# Mutating a minibinder against a Marasmiaceae ABM domain-containing protein

The target was an ABM domain-containing protein from Marasmiaceae.

Target sequence: MATLPETIKYVKGKFILIATVTAKEGKADELQKHLAAVREVANSSQEPGTLTYRTARGFGEESNKFVVVEEYENPAVLAHHASSAQYLALKESGVAAEISIALFDEFQ

Starting binder: GPFTRWNRFLLREVAAGREAAFEPLFRGFVNFFSMMGPVSPEEEAELRRLFAPIFRRAVETAERRYRAAQ

Backbone model:
């Protein structure tokens, strides 16, 4: 019951998702390679509804930590994004120790 | 814009006429959340309840865009 963010029930259309990912000990470089591969397909014409997908890695002693800034046209686009071969490879690699997300509605 | 794998996937499922035309899409949605820990059957049911109408509309919208681009 605690896996889903409490605010998921309010997401109906376009939304921003910020993921924080911590690599397992010794796996940060491998995690970076997987995130870069996912970013490449996310920014390609294969995912036109993925509006933003940017990756960042922490400095120094935080170099095992990553942030991914994501924006989707609707929740179905997120579902499609998570079905890619690159995303499944990231999941199956097991290089992430912890992942958390937060959901936002962009304002103007 | 050219049609994408996402649009072709959705249109293929709609053309097949299956009530579960969004089932592979829903599996991807559950797969995403499973990265943060096991998704319980109760959580899967809640996701389906919340998002099935949204997923249906997304499939219908993709079909309209594809047809309009022909």
């Amino acid at each position: 019951m605690a896996t889903l963010p409490e605010t998921i029930k309010y997401v109906k259309g376009k939304f921003i998702l910020i993921a924080t990912v911590t690599a397992k000990e010794g796996k940060a470089d491998e995690l970076q390679k997987h995130l870069a591969a996912v970013r490449e397909v996310a920014n390609s014409s294969q995912e036109p509804g993925t509006l933003t997908y940017r990756t960042a890695r922490g400095f120094g002693e935080e170099s095992n930590k990553f942030v991914v800034v994501e924006e989707y046209e609707n929740p179905a686009v997120l579902a499609h994004h998570a079905s890619s071969a690159q995303y499944l490879a990231l999941k199956e690699s097991g290089v992430a120790a912890e992942i958390s997300i937060a959901l936002f509605d962009e304002f103007q | 814009g050219p049609f994408t794998r996402w649009n072709r996937f959705l249109l293929r499922e709609v053309a097949a006429g299956r009530e579960a035309a969004f089932e592979p899409l829903f599996r991807g949605f559950v797969n995403f959340f499973s990265m943060m820990g096991p998704v319980s059957p109760e959580e899967e049911a809640e996701l389906r309840r919340l998002f099935a109408p949204i997923f249906r509309r997304a499939v219908e919208t993709a079909e309209r865009r594809y047809r309009a681009a022909q």

All structures and binding effects were computed, not measured.

## Step 1: Phe33Met + Pro38Tyr

In a binder loop, Phe33 lay against target Leu4, Pro5, Ile8 and Ile101, while the Pro38 backbone hydrogen-bonded to target Thr3. The calculation strongly disfavored the pair, and the starting design remained the running best. No reliable binding geometry emerged, so contacts could not show which mutation was responsible.

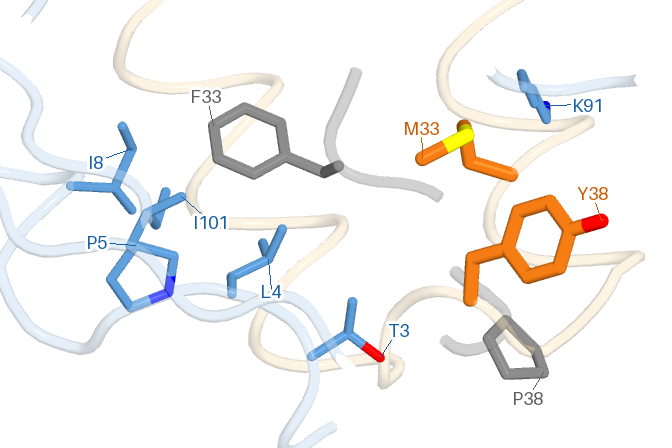
Phe33Met + Pro38Tyr overlaid on the earlier pose, with old side chains gray, new ones orange and target residues, including Thr3, Leu4 and Ile8, blue. Here and below, any dashes link polar atoms that lie close in one sampled model; the discussion ignores those that don't recur across predictions.

## Step 2: Phe29Ser + Pro38Tyr

Phe29, in the binder's second helix, touched target Pro75, Leu78 and Ala79; its mutation accompanied the same Pro38 replacement. Predicted affinity fell steeply, and the model found no convincing complex. Serine may have left a nonpolar patch uncovered, although Pro38Tyr, which removes a backbone constraint, could account for both results.

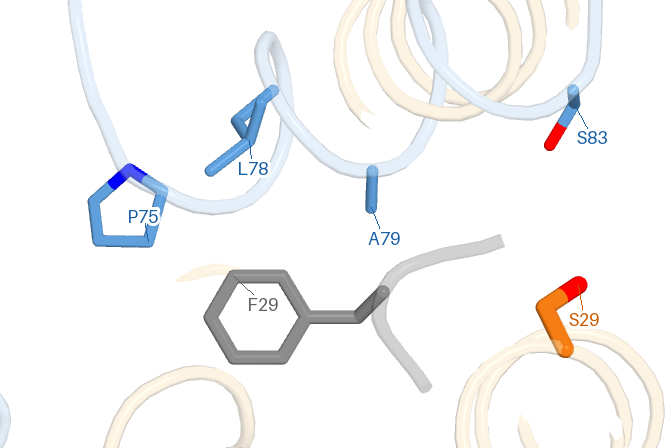
Phe29Ser overlaid on the earlier pose beside target Pro75, Leu78 and Ala79.

## Step 3: Gly28Asn + Phe55Leu

Binder Gly28, in the second helix, grazed target Ala79, Ala82 and Ser83; Phe55, in the third, covered target Pro75, Ala76 and Ala79. By the model, the variant was far less likely to bind. Asn28 pressed against glycine's former neighbors, but Leu55 kept only target Ala76. Binder Asn31 and Phe51 also lost target Lys91 and Ile8, respectively. Crowding at position 28 or reduced coverage at 55 could be the cause.

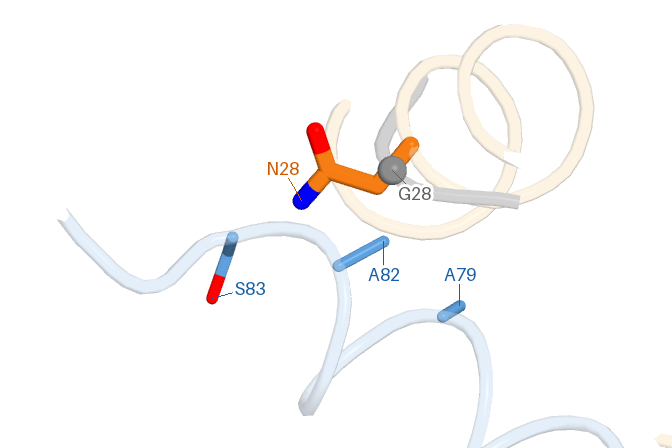
Gly28Asn facing target Ala79, Ala82 and Ser83.

## Step 4: Gly17Asp + Pro24Thr

The binder's loop residue Gly17 made no lasting target contact, and Pro24, in the second helix, only brushed target Ser83. Predicted affinity increased, and both mutations entered the running best. Neither new residue engaged the target, and binder Phe55 lost target Ala79, so contacts did not explain the gain. An effect on the binder's own fold is possible.

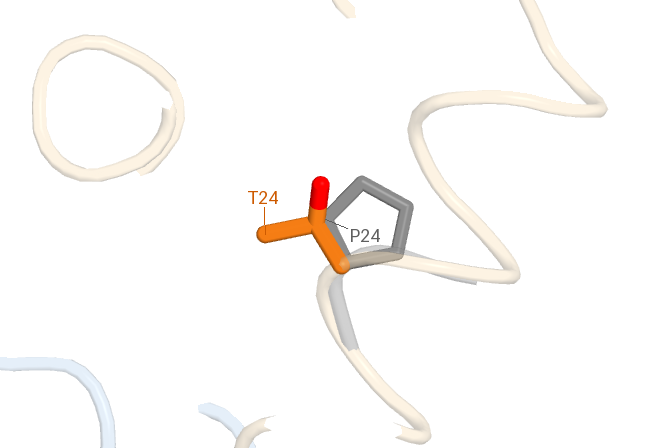
Pro24Thr, with no target residue near enough to draw.

## Step 5: Asn7Asp + Met35Phe

Asn7, in the binder's first helix, had no regular target partner, whereas loop residue Met35 nestled among target Tyr87, Leu90, Lys91 and Ile99. The calculation showed no clear preference, and neither mutation was kept. Phe35 preserved those contacts and added target Ala96, suggesting room for another large nonpolar side chain.

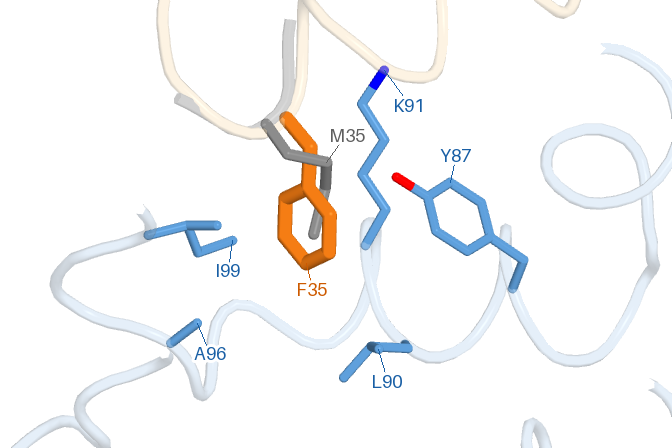
Met35Phe among target Tyr87, Leu90, Lys91, Ala96 and Ile99.

## Step 6: Phe29Lys + Glu43Gln

Binder Phe29 covered target Pro75, Leu78 and Ala79. Glu43, in the binder's third helix, touched target Ala2 and Leu4 and hydrogen-bonded to the Thr3 backbone. This combination was heavily disfavored by the calculation and could not be placed reliably. Burying a charged lysine against nonpolar residues is a plausible cause, though Glu43Gln may have contributed.

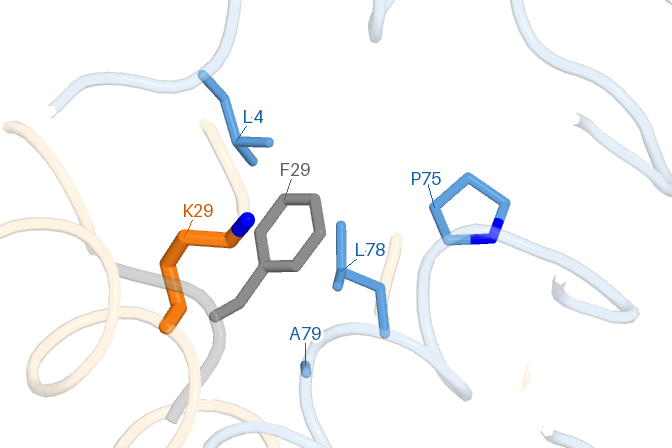
Phe29Lys near target Leu4, Pro75, Leu78 and Ala79.

## Step 7: Thr24Ile + Phe51Lys

Binder Thr24 lacked a stable target contact, while Phe51, in the third helix, rested on target Ile8 and Pro75. A large decrease in predicted affinity followed. Ile24 remained unengaged; Lys51 still touched target Ile8 and hydrogen-bonded to its backbone and that of Val11, but lost Pro75. The new bonds probably could not repay the cost of losing an aromatic ring and stripping water from a charge.

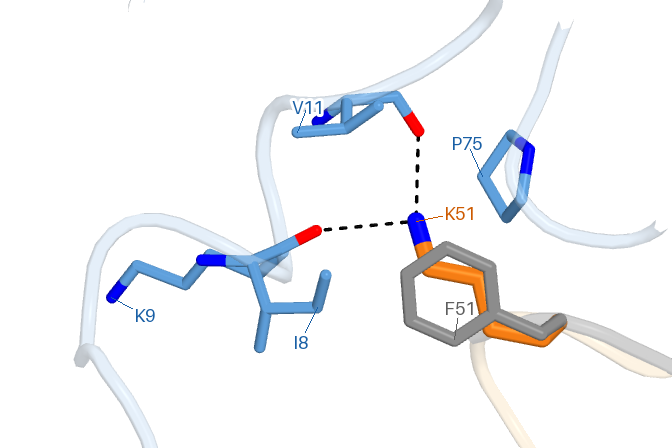
Phe51Lys beside target Ile8, Val11 and Pro75.

## Step 8: Asn7Asp + Phe33Pro

Binder Asn7 still had no steady partner, and Phe33 contacted target Leu4, Pro5, Ile8 and Ile101. The model judged the variant far more likely to bind, and it became the running best.

Pro33 merely skimmed target Met1 and Leu4, and the binder shifted. Its Thr4 now touched and hydrogen-bonded to target Glu73 and its Trp6 reached target Pro48, while its Phe29 left target Pro75 and Leu78. Asp7 sat near target Glu73, normally an unfavorable pairing of like charges. Proline may have shaped the loop to suit the new position. The neutral result in step 5, which included Asn7Asp, also points toward proline, but neither mutation was tested alone.

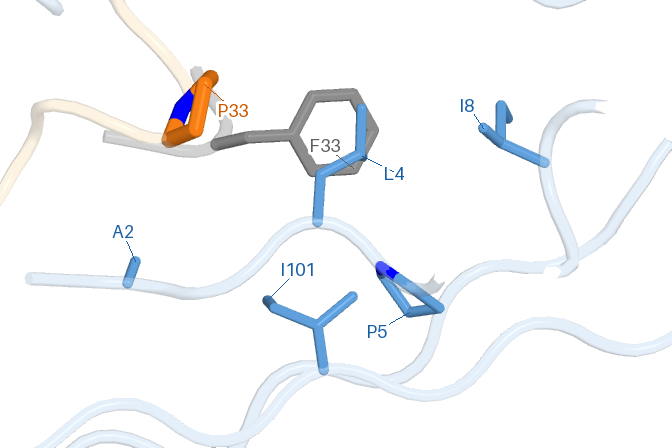
Phe33Pro near target Leu4, Pro5, Ile8 and Ile101.

## Step 9: Arg5Met + Trp6Asn

In the binder's first helix, Arg5 grazed target Pro48, and Trp6 spanned target Pro48, Ala76, Val77 and His80. Predicted affinity dropped sharply, with no dependable bound structure. Small, polar asparagine probably could not replace tryptophan's broad ring, although the effect of Arg5Met was not separated.

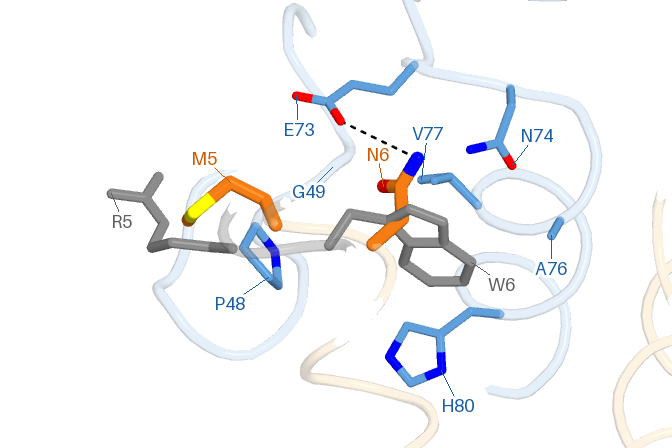
Arg5Met + Trp6Asn near target Pro48, Ala76, Val77 and His80.

## Step 10: Pro33Ile + Leu50Glu

Binder Pro33 lightly touched target Met1 and Leu4, and Leu50, in the third helix, leaned on target Ile8 and Lys9. The calculation disfavored the change. Ile33 met target Leu4 and Pro5, while Glu50 formed a salt bridge with target Lys9 but lost Ile8. The binder shifted again, separating its Thr4 from target Glu73 and giving its Arg5 a salt bridge to target Glu47. The new charge pairs apparently did not make up for the arrangement they replaced.

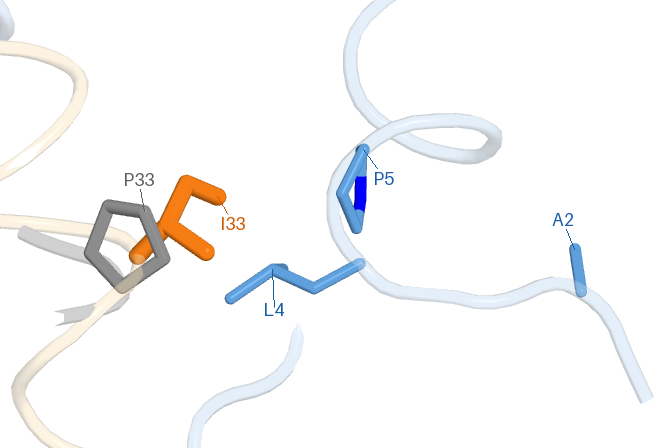
Pro33Ile beside target Ala2, Leu4 and Pro5.

## Step 11: Gly28Ile + Met35Lys

Binder Gly28 skirted target Ala79, Ala82 and Ser83, while Met35 occupied the target patch of Tyr87, Leu90, Lys91 and Ile99. Binding became much less likely by the model, which gave no trustworthy placement. Isoleucine may have crowded the target helix, or lysine may have suited a largely nonpolar site beside target Lys91 poorly.

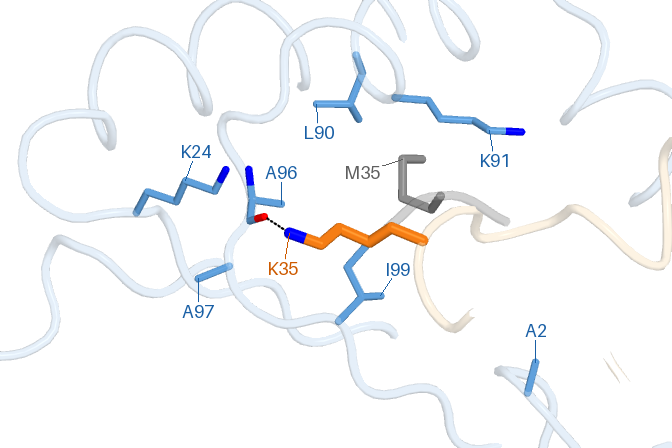
Met35Lys near target Leu90, Lys91 and Ile99.

## Step 12: Ala16Lys + Met36Leu

Ala16, in the binder's first helix, held no target contact; loop residue Met36 lay along target Ala96, Ala97 and Ile99. Predicted affinity was essentially unchanged, and the running best stood. Lys16 found no partner, while Leu36 kept methionine's contacts and added target Glu98, consistent with one nonpolar side chain standing in for another.

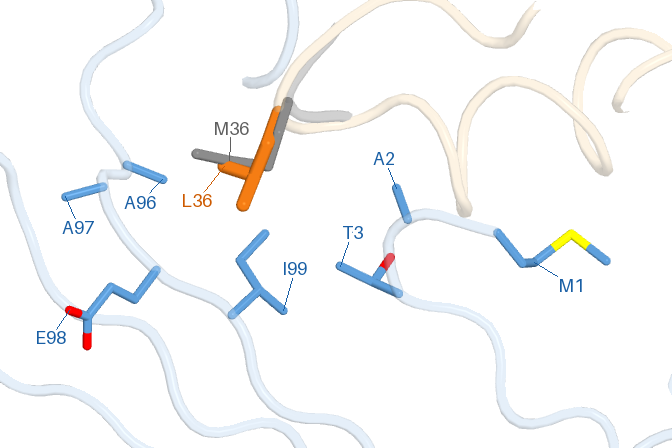
Met36Leu along target Ala96, Ala97, Glu98 and Ile99.

## Step 13: Met36Leu + Gly37Arg

Binder Met36, on the same target patch, was mutated with its loop neighbor Gly37, which scarcely reached target Met1. By the model, binding was about as likely as before, so neither was retained. Leu36 repeated its contacts, and Arg37 made no persistent ones, perhaps because it faced solvent.

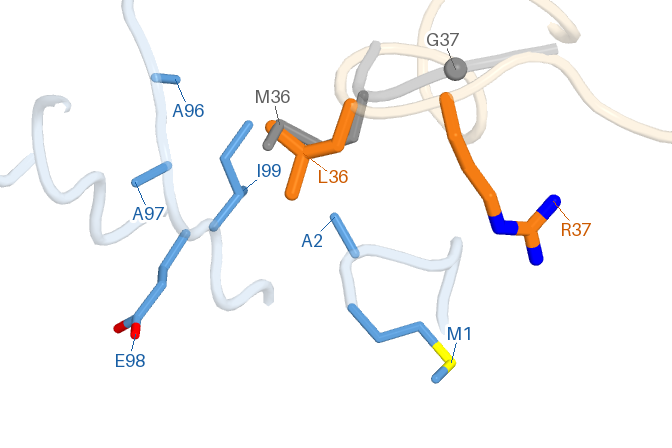
Met36Leu + Gly37Arg near target Met1, Ala96, Glu98 and Ile99.

## Step 14: Phe32Leu + Arg65Lys

From the binder's second helix, Phe32 reached target Leu4, Leu17, Leu78, Tyr87 and Ile101; from its third, Arg65 brushed target Glu73. The calculation neither favored nor disfavored the pair, which was not kept. Leu32 touched target Leu78 and Ala82 and made a backbone hydrogen bond to Thr3, while binder Lys65 was unengaged. These contacts may have offset the loss of the ring.

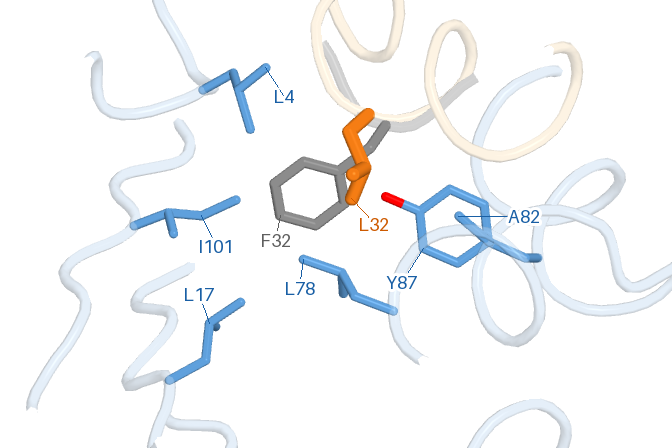
Phe32Leu among target Leu17, Leu78, Ala82 and Tyr87.

## Step 15: Phe29Met + Met35Gln

Binder Phe29 now touched target Leu4 and Ala79, and Met35 still met target Tyr87, Leu90, Lys91 and Ile99. Predicted affinity decreased. Met29 retained only target Ala79, Gln35 kept its predecessor's neighbors, and binder Asn31 lost its hydrogen bond to target Lys91. Thinner packing at 29 or a partly buried polar amide at 35 could explain the decline.

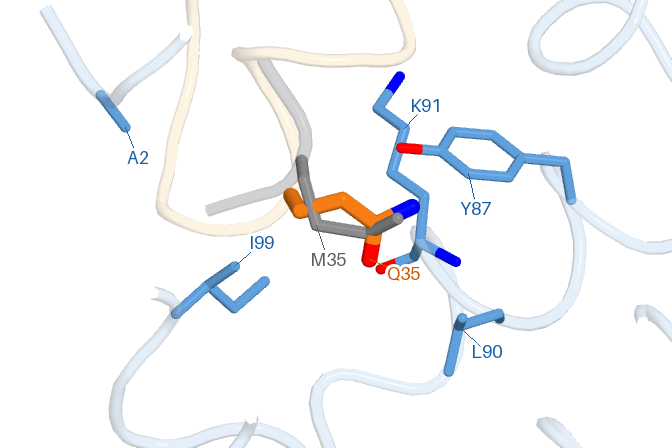
Met35Gln among target Tyr87, Leu90, Lys91 and Ile99.

## Step 16: Met35Arg + Glu43Gly

Binder Met35 filled that same site, whereas Glu43 by now only grazed target Met1. The variant was strongly disfavored by the calculation and yielded no credible complex. Arginine may have brought an unwelcome charge to the nonpolar site, and glycine may have loosened the binder's third helix.

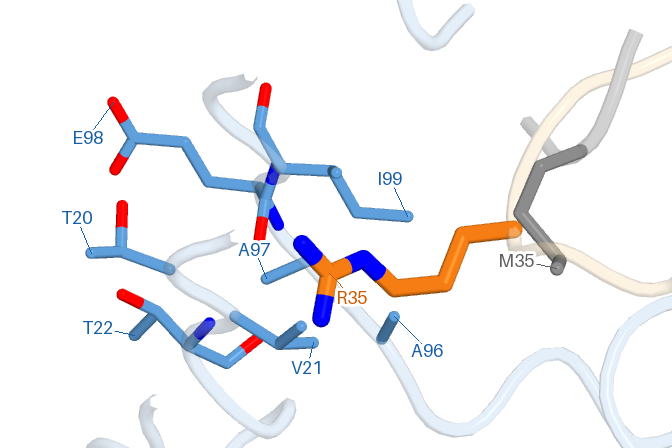
Met35Arg overlaid on the earlier pose near target Ala96, Glu98 and Ile99.

## What the predictions favor

The best design came from step 8 and carried Asn7Asp + Gly17Asp + Pro24Thr + Phe33Pro. Its interface was confidently modelled, and its predicted affinity far exceeded that of the start.

Final binder: GPFTRWDRFLLREVAADREAAFETLFRGFVNFPSMMGPVSPEEEAELRRLFAPIFRRAVETAERRYRAAQ

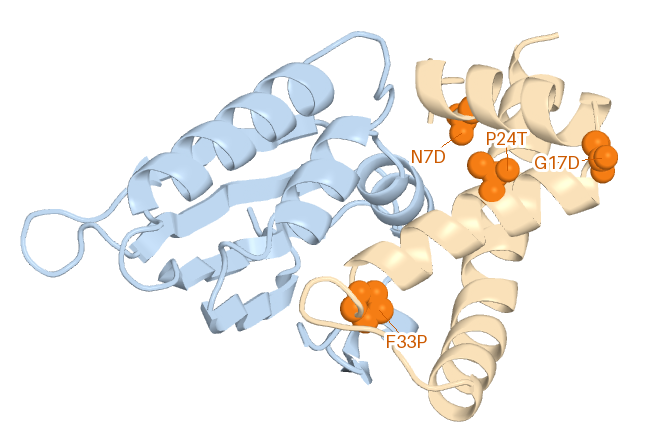
The final complex, with the target pale blue, the binder pale orange and mutated side chains as orange spheres.

Because mutations came in pairs, preferences at single positions remain inferences. The predictions favor aromatic binder residues against the target helix from Pro75 to Ser83: Trp6, Phe29, Phe51 and, at least in the starting pose, Phe55. They favor a large nonpolar residue, methionine or phenylalanine, at binder position 35, facing target Tyr87, Leu90 and Ile99. Leucine appeared tolerable at the binder's nonpolar positions 32 and 36.

Around this core, the favored binder had proline at 33, leucine at 50, and hydrogen bonds from Thr4 to target Glu73 and from Asn31 and Ser34 to target Lys91. The predictions argue against polar or charged replacements at binder positions 6, 29, 35 and 51, added bulk at 28, and tyrosine at 38. Extra hydrogen bonds or salt bridges did not raise predicted affinity when they replaced nonpolar packing at 50 or 51.